# Designing a minibinder against an ABC transporter ATP-binding protein

Target sequence: MASIELKNITKIFRDAKRKRDLLAIDDVSLSVEPNQFLCLLGSSGCGKSTLLNMIAGFEKPTGGSVTVGGKPVDGPGADRGMVFQQANLMPWLPVWENVAFHLRLKGWRKADRRAAAQEYIDMVGLRGFENHFPAELSGGMSQRVGIARALLLNPQVILMDEPFAALDAQTKMDMQEELVAIWQKQRCTIVFVTHSVDEALVLGTQVAVLTSRPGRVRELIDLDLPRPRDITSRQFNDHKRHILNLIREEGMQQRREARPDSLAASRLGATA

Starting minibinder: MTNAERLLRIVKLMLRGESEAAEAEMAKLYPKIPYSGIEALINLARAGGIKPDELTFETLREMYPIADKLN

This is the structural model for those sequences.
């Protein structure tokens, strides 16, 4: 899988309602080595989805550069697979056609698309559901289809934007375990956006804690935690306590610096 | 132009990052595709790394069967 380099990223959005520019991201530099599982952790408004979208090629930085595998990102590409919070499945297509959807757009023959889809359907634990339709799937199963779809194009990087946020607690835990197993087997590079400290600590090899208003990297933490992750262990809870303290300190700093306009502007920047 | 042709133009503009132009075209897309459906098409094309010139009217018909009924 590929490395990811963010160099001196700046993002400015125009706030047409207040007729001023909003600095959403302020000089973010971040390097992700191949085969890392990086969690971007922050509150709503910290620019984590904006950064993810820049790596995907959906958003252009105002300043700085983004490279994947040593190549500049100049737009969307199949080398960067994407898993959204909503699975975005075509309800009139069965599971296998949803998984192979991008091959259909590239003009592949049906038999070839079907053969290609089977490997990934098996990998995400959906063997036997190939001909089922999205309406017949649980939320967790629908997300598995989305993961299989992202993996099918053999991306160098997989980008995930709060993919488990809408799932109940037990399903989320199951999906987290399976995502780790897929990551370990495929040896891929993952960037995973979350607001949950526990999720970041369960999944990541690294956690980037982001500030908001503007977004900056507060700290990049290498997690030297064995797998399977033991949420009762001292090491796990030392990391959790440290991260919670960082978040608390950022909240206190923001309150001291906050003005009504600054708070509202930061919120608008995060939703862009 | 037909609504299906306009939908194709909207998706292409969004993939090129020309969101202001896409919004102008969406305002002209007179009936009946919910914004969430348009957003789903854009997101799916992005997720596959599909380039604007890889999209055709025939591709749109296969992606979203109701596009034929927008005419």
């Amino acid at each position: 899988m590929a490395s990811i380099e963010l160099k001196n990223i700046t993002k400015i959005f125009r706030d047409a309602k207040r007729k001023r520019d909003l600095l959403a991201i302020d000089d973010v530099s971040l390097s992700v080595e191949p085969n890392q599982f990086l969690c971007l952790l922050g509150s709503s408004g910290c620019g984590k989805s904006t950064l993810l979208n820049m790596i995907a090629g959906f958003e252009k930085p105002t300043g700085g550069s983004v490279t994947v595998g040593g190549k500049p990102v100049d737009g969307p590409g199949a080398d960067r697979g994407m898993v959204f919070q909503q699975a975005n499945l075509m309800p009139w297509l069965p599971v296998w056609e949803n998984v192979a959807f991008h091959l259909r757009l590239k003009g592949w023959r049906k038999a070839d698309r079907r053969a290609a889809a089977q490997e990934y359907i098996d990998m995400v634990g959906l063997r036997g559901f190939e001909n089922h339709f999205p309406a017949e799937l649980s939320g967790g199963m629908s997300q598995r289809v989305g993961i299989a779809r992202a993996l099918l194009l053999n991306p160098q990087v997989i980008l995930m934007d709060e993919p488990f946020a809408a799932l109940d607690a037990q399903t989320k835990m199951d999906m987290q375990e399976e995502l780790v197993a897929i990551w370990q087997k495929q040896r891929c590079t993952i960037v995973f956006v979350t607001h949950s400290v526990d999720e970041a600590l369960v999944l990541g090899t690294q956690v980037a804690v982001l500030t908001s208003r503007p977004g900056r990297v507060r700290e990049l933490i290498d997690l030297d935690l064995p797998r399977p992750r033991d949420i009762t262990s001292r090491q796990f809870n030392d990391h959790k306590r440290h991260i919670l303290n960082l978040i608390r300190e950022e909240g206190m700093q923001q309150r001291r610096e906050a003005r009504p306009d600054s708070l509202a502007a930061s919120r608008l920047g995060a939703t862009a | 132009m037909t609504n299906a042709e306009r939908l194709l133009r909207i998706v292409k503009l969004m993939l090129r990052g020309e969101s202001e132009a896409a919004e102008a075209e969406m305002a002209k897309l007179y009936p009946k595709i919910p914004y969430s459906g348009i957003e789903a098409l854009i997101n799916l094309a992005r997720a596959g790394g599909i380039k604007p010139d890889e999209l055709t009217f025939e591709t749109l018909r296969e992606m979203y069967p109701i596009a034929d009924k927008l005419n």

All structures and outcomes here come from computation, not from experiment.

## Helix 3 and the target's H102

Should the binder mutation G48S go into the affinity-maturation round?

Result: Yes; it is predicted to boost binding and becomes the baseline. Glycine and serine make the same backbone hydrogen bond to the target's H102, so that bond does not explain the gain. Serine may steady helix 3, as glycine is a poor helix former.

Nearby contacts also shift. The binder's R46 now meets target F84, and its P52 meets target P76. Binder L44 gives up its contacts with target F101 and H102, and binder M63 leaves target L105.

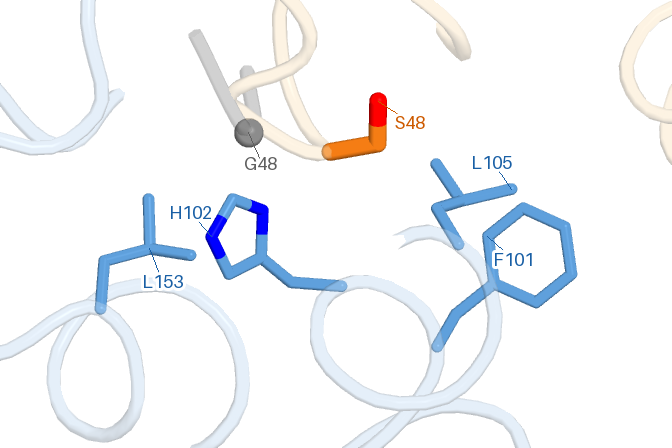
G48S is shown with the old residue in gray, the new one in orange and the target's F101, H102, L105 and L153 in blue. In every panel, a dashed line is a polar contact in that particular model; some don't hold up in repeat predictions, and the text doesn't count them.

## Around the target's P76 and K106

Does L15E/E54G push the binder's predicted affinity up or down?

Result: Down, sharply, and the model finds no reliable bound arrangement. In the baseline, binder L15 rests against target P76, and binder E54 forms a salt bridge with target K106. Glutamate puts a charge at a nonpolar contact, while glycine cannot form the bridge. Either could be responsible.

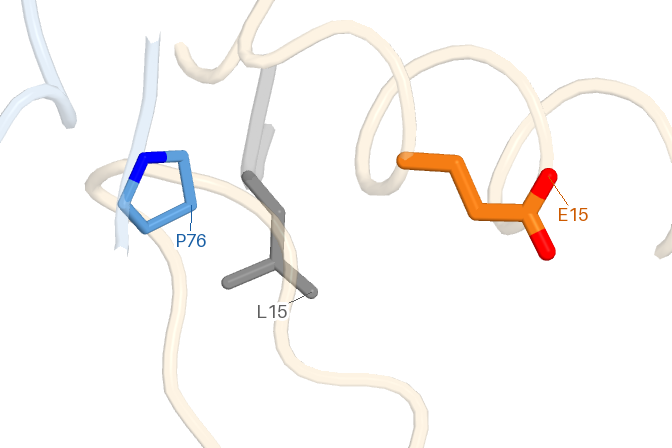
L15E is shown beside the target's P76, with the variant laid onto the baseline's pose.

Is the E54I/E62K variant expected to bind less or more avidly than the baseline?

Result: Much less avidly, with no trustworthy placement on the target. Both binder glutamates pair with positive target residues in the baseline: E54 with K106, and E62 with R104 while also lying against F101. Isoleucine cannot replace the first pairing, and lysine brings a like charge to the second. The combination plausibly suits this basic helix of the target poorly.

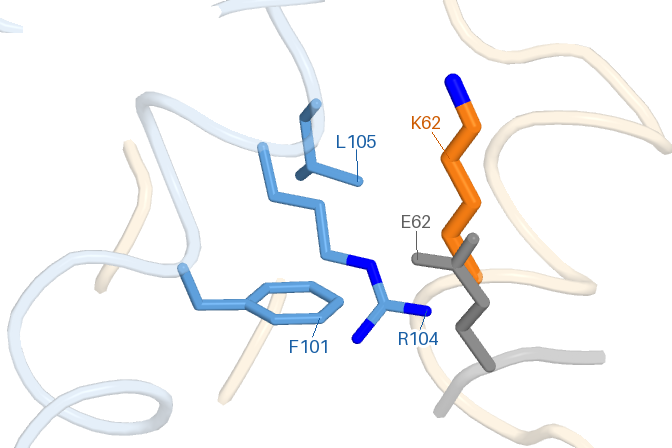
E62K is shown with the target's F101, R104 and L105.

Is L15K/K51D worth taking into affinity maturation?

Result: No; it seems to undermine predicted binding severely, leaving the complex uncertain. Binder L15 again trades its nonpolar contact with target P76 for a charge, this time positive. Binder K51, which only grazes target P76 and G77, has its charge reversed. Leucine may be preferable to either charge at position 15, though each replacement comes with a second mutation.

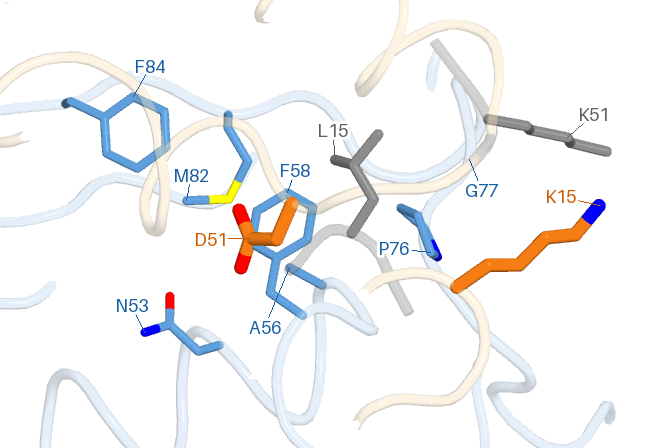
L15K/K51D is laid onto the baseline's pose, near target residues including F58, P76, G77 and F84.

Which way does E20L/E54N move the computed affinity?

Result: Far down, and no convincing complex emerges. Binder E20 only brushes target R14, whereas binder E54 makes the salt bridge to target K106. Asparagine is polar but lacks the charge for that bridge. Glycine, isoleucine and asparagine at position 54 all appear in much weaker predictions, which points to the glutamate's value without isolating it.

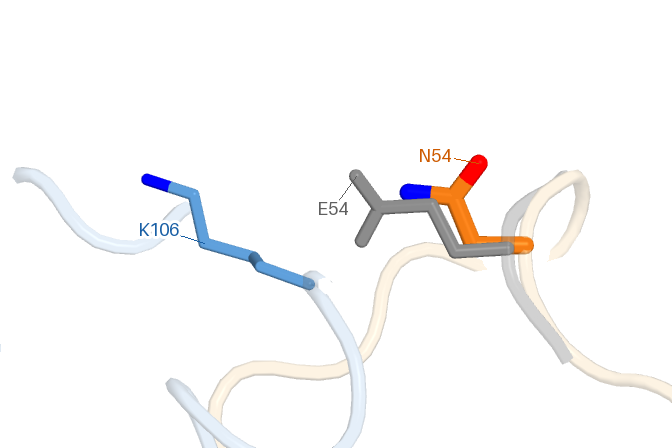
E54N is shown beside the target's K106.

Should we expect S19G/K51E to hold the target less or more avidly than the baseline?

Result: Less avidly, so the baseline stands. Binder S19 has a faint contact with target E59, and glycine makes no persistent contact there. Binder E51 settles against target G77, which the lysine only skims, yet the variant still ranks lower. Glycine may loosen helix 2, or an acid may be unsuitable at position 51; the contacts do not settle it.

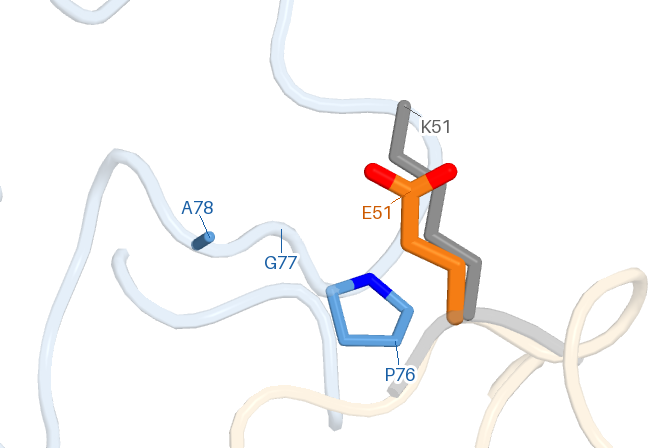
K51E is shown with the target's P76, G77 and A78.

## Along the target's F58, F84 and F101

Does G17F/A47E belong in the next round of maturation?

Result: No; binding is predicted to suffer greatly, and the binder's position becomes uncertain. In the baseline, binder G17 lies in a loop at the edge of target F58, and binder A47 sits against target F84. Phenylalanine could strain a loop shaped around glycine. Glutamate could crowd the aromatic ring and bury a charge where a methyl group fits.

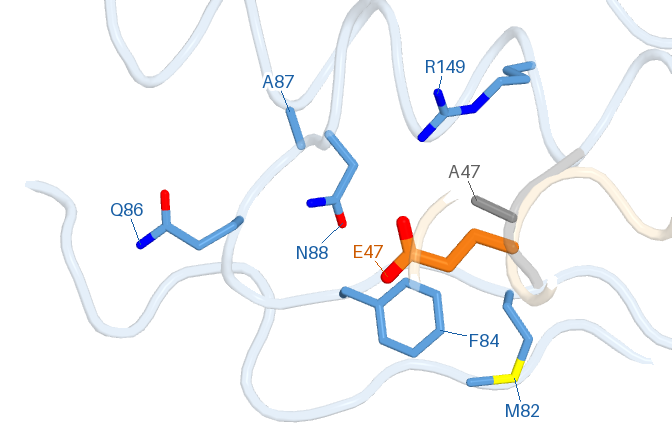
A47E is laid onto the baseline's pose, among target residues including M82, F84, N88 and R149.

Would R46K/E62M raise or lower the modelled affinity?

Result: Raise it, and this variant becomes the baseline. Binder K46 keeps the arginine's contacts with target F58 and F84. Binder M62 gives up the salt bridge to target R104 but lies against both that residue and F101. The binder's L15 also gains a contact with target F58.

Methionine may suit the aromatic ring and the hydrocarbon stretch of the arginine side chain. The two mutations share the credit, but this salt bridge appears dispensable.

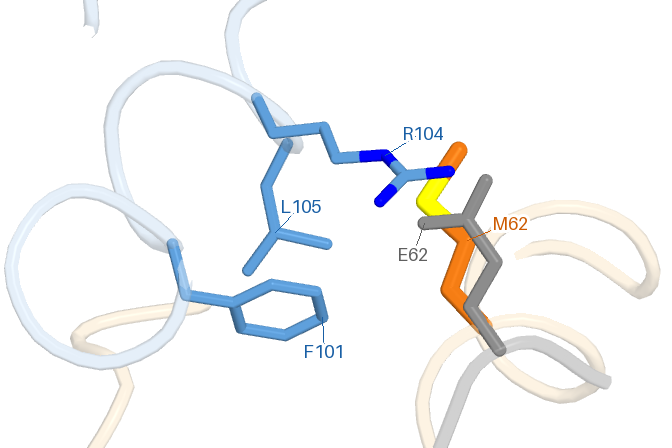
E62M is shown with the target's F101, R104 and L105.

Is the S48G variant predicted to bind less or more avidly than this baseline?

Result: Much less avidly, so serine stays. Glycine keeps the backbone hydrogen bond to target H102 but loses the contact that binder S48 now makes with target F101. The salt bridge between binder E54 and target K106 also disappears. Single mutations in both directions favor serine, perhaps because it steadies helix 3 and positions the following loop.

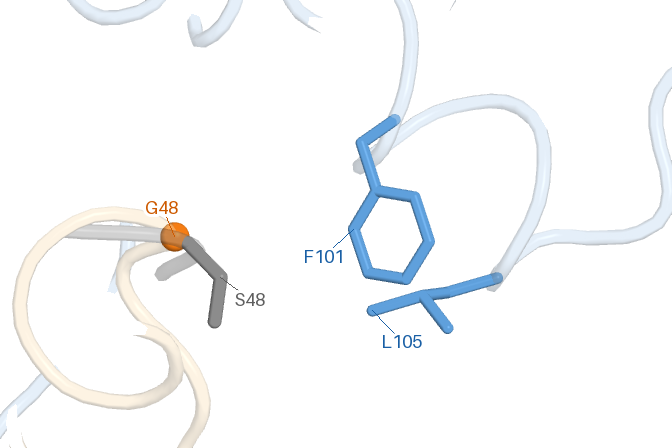
S48G is shown beside the target's F101 and L105.

Should G49R/M62R be carried into affinity maturation?

Result: No; it seems to weaken predicted binding drastically, and no dependable complex is found. Binder G49 lightly touches target G77, A78, H102 and L153, a surrounding that may leave little room for arginine. At binder position 62, arginine replaces the methionine against target F101 and R104. As with lysine earlier, repulsion from R104 is plausible, though neither case isolates it.

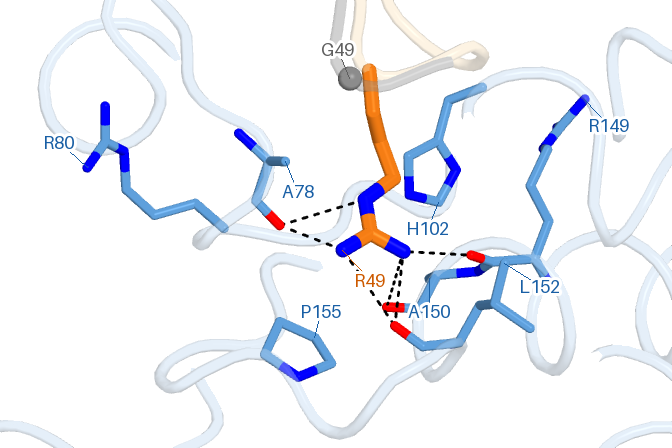
G49R is shown among target residues including A78, R80, H102 and R149.

Does M14K/A40N send the expected affinity up or down?

Result: Up, and both mutations join the baseline. Binder A40 scarcely reaches target N88, while the longer, polar asparagine forms a hydrogen bond with it. Binder N43 also regains a contact with target F84 that is present in the starting design. Position 14 of the binder only grazes target F58 as either methionine or lysine. The new hydrogen bond is the likelier explanation, but lysine may contribute too.

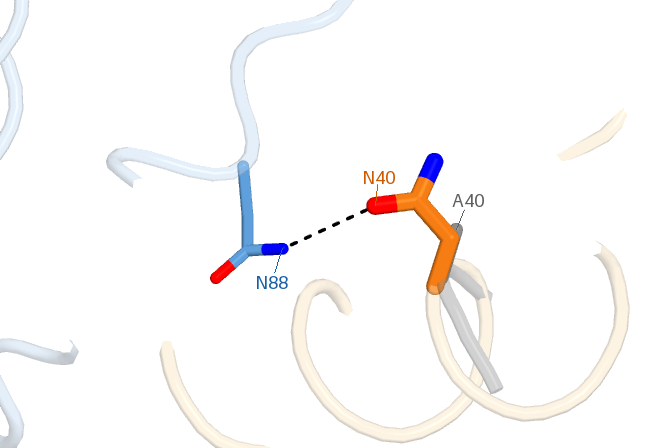
A40N is shown beside the target's N88.

## The loops carrying the target's P76 and W92

In the model, does S19F/P52F bind less or more avidly than the baseline?

Result: Far less avidly. Binder F19 makes no lasting contact in place of the serine's light touch on target E59. Binder F52 still meets target P76, as proline does, but two other contacts vanish: binder L15 with target F58, and binder N43 with target F84. Replacing a rigid loop proline, or adding bulk at either site, may shift how the binder sits.

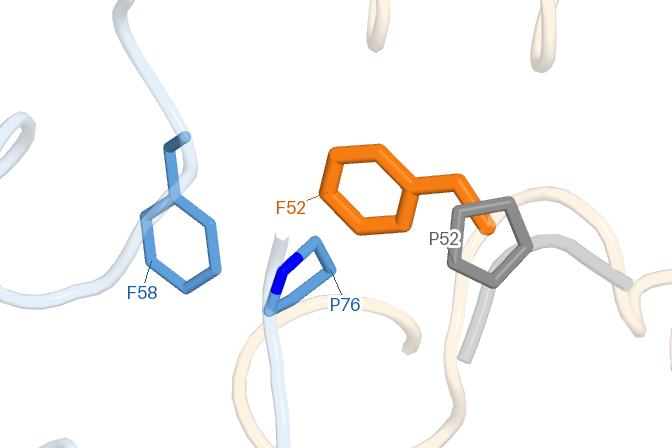
P52F is shown with the target's F58 and P76.

Is L44R/P65Y a candidate for the maturation round?

Result: No; predicted binding falls steeply, and the model cannot place the binder with confidence. In the baseline, binder L44 nestles against target M90 and binder P65 against target W92. Arginine brings a charge into the first nonpolar contact. Tyrosine could in principle stack on tryptophan, but it lacks proline's compact shape and backbone restraint. Either mutation could account for the drop.

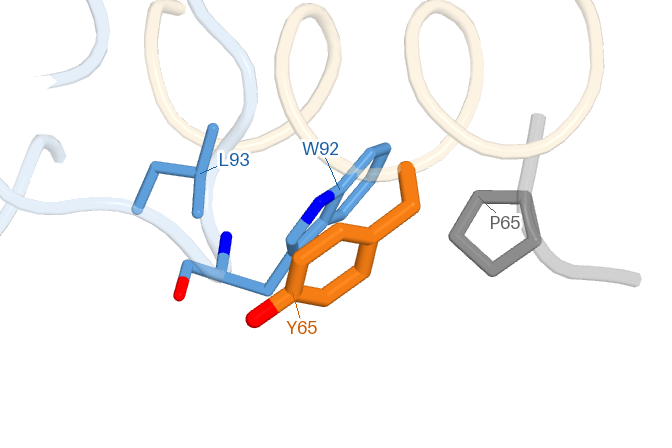
P65Y is shown near the target's W92 and L93, with the variant laid onto the baseline's pose.

Does M63V/P65D shift the predicted affinity upward or downward?

Result: Downward, by a wide margin. Binder M63 reaches target F101, whereas the shorter valine only brushes target W92. Binder D65 holds no regular contact in place of the proline's with W92. New contacts, from binder K51 to target G77 and from binder I66 to W92, do not compensate. The methionine's reach and the proline's ring may both matter.

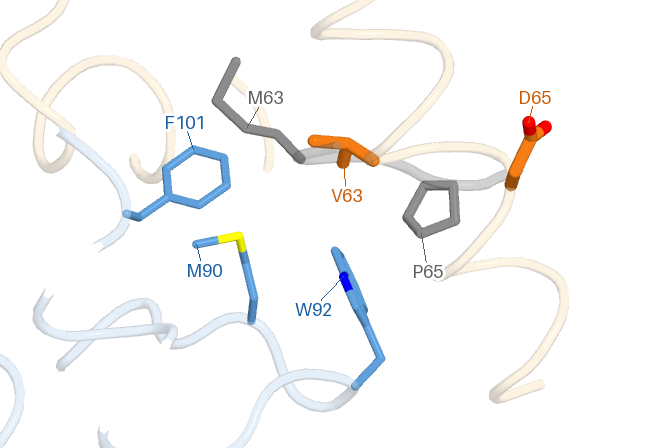
M63V/P65D is shown with the target's M90, W92 and F101.

## What this target wants from a binder

The best design carries M14K/A40N/R46K/G48S/E62M. It is predicted to bind far better than the starting design, and its interface is modelled with confidence.

Final sequence: MTNAERLLRIVKLKLRGESEAAEAEMAKLYPKIPYSGIENLINLAKASGIKPDELTFETLRMMYPIADKLN

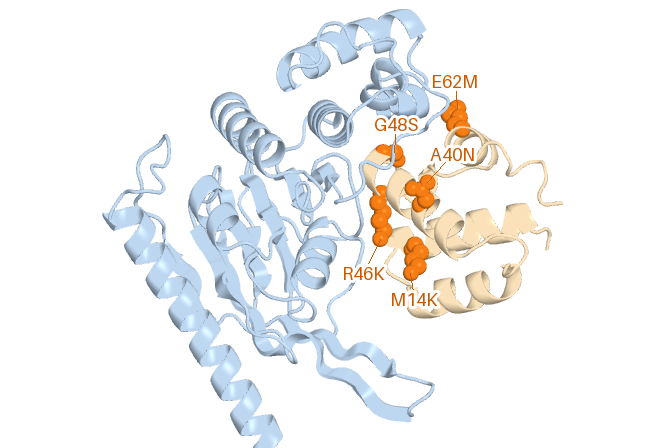
The whole final complex is shown with the target in pale blue, the binder in pale orange and the side chains that differ from the start as orange spheres.

The predictions favor nonpolar side chains along the target's F101 and L105, supplied by binder I50, M62 and M63 with support from T59. They also favor keeping binder L44 against target M90, and binder P52 and P65 against target P76 and W92. The target's F58 takes binder L15 and the long side chain of K46, while its F84 takes K46 and N43.

The favored polar residues of the binder are S48 beside target F101 and H102, N40 for a hydrogen bond to target N88, and E54 for a salt bridge to target K106. Only the serine's benefit is isolated; the other preferences are inferred from contacts and paired mutations.

The predictions argue against glycine at binder position 48. More tentatively, they disfavor charges at 15, 44 and 47, a positive charge at 62, an acid at 51, bulk at 49, shortening M63, and replacing E54 or either interface proline.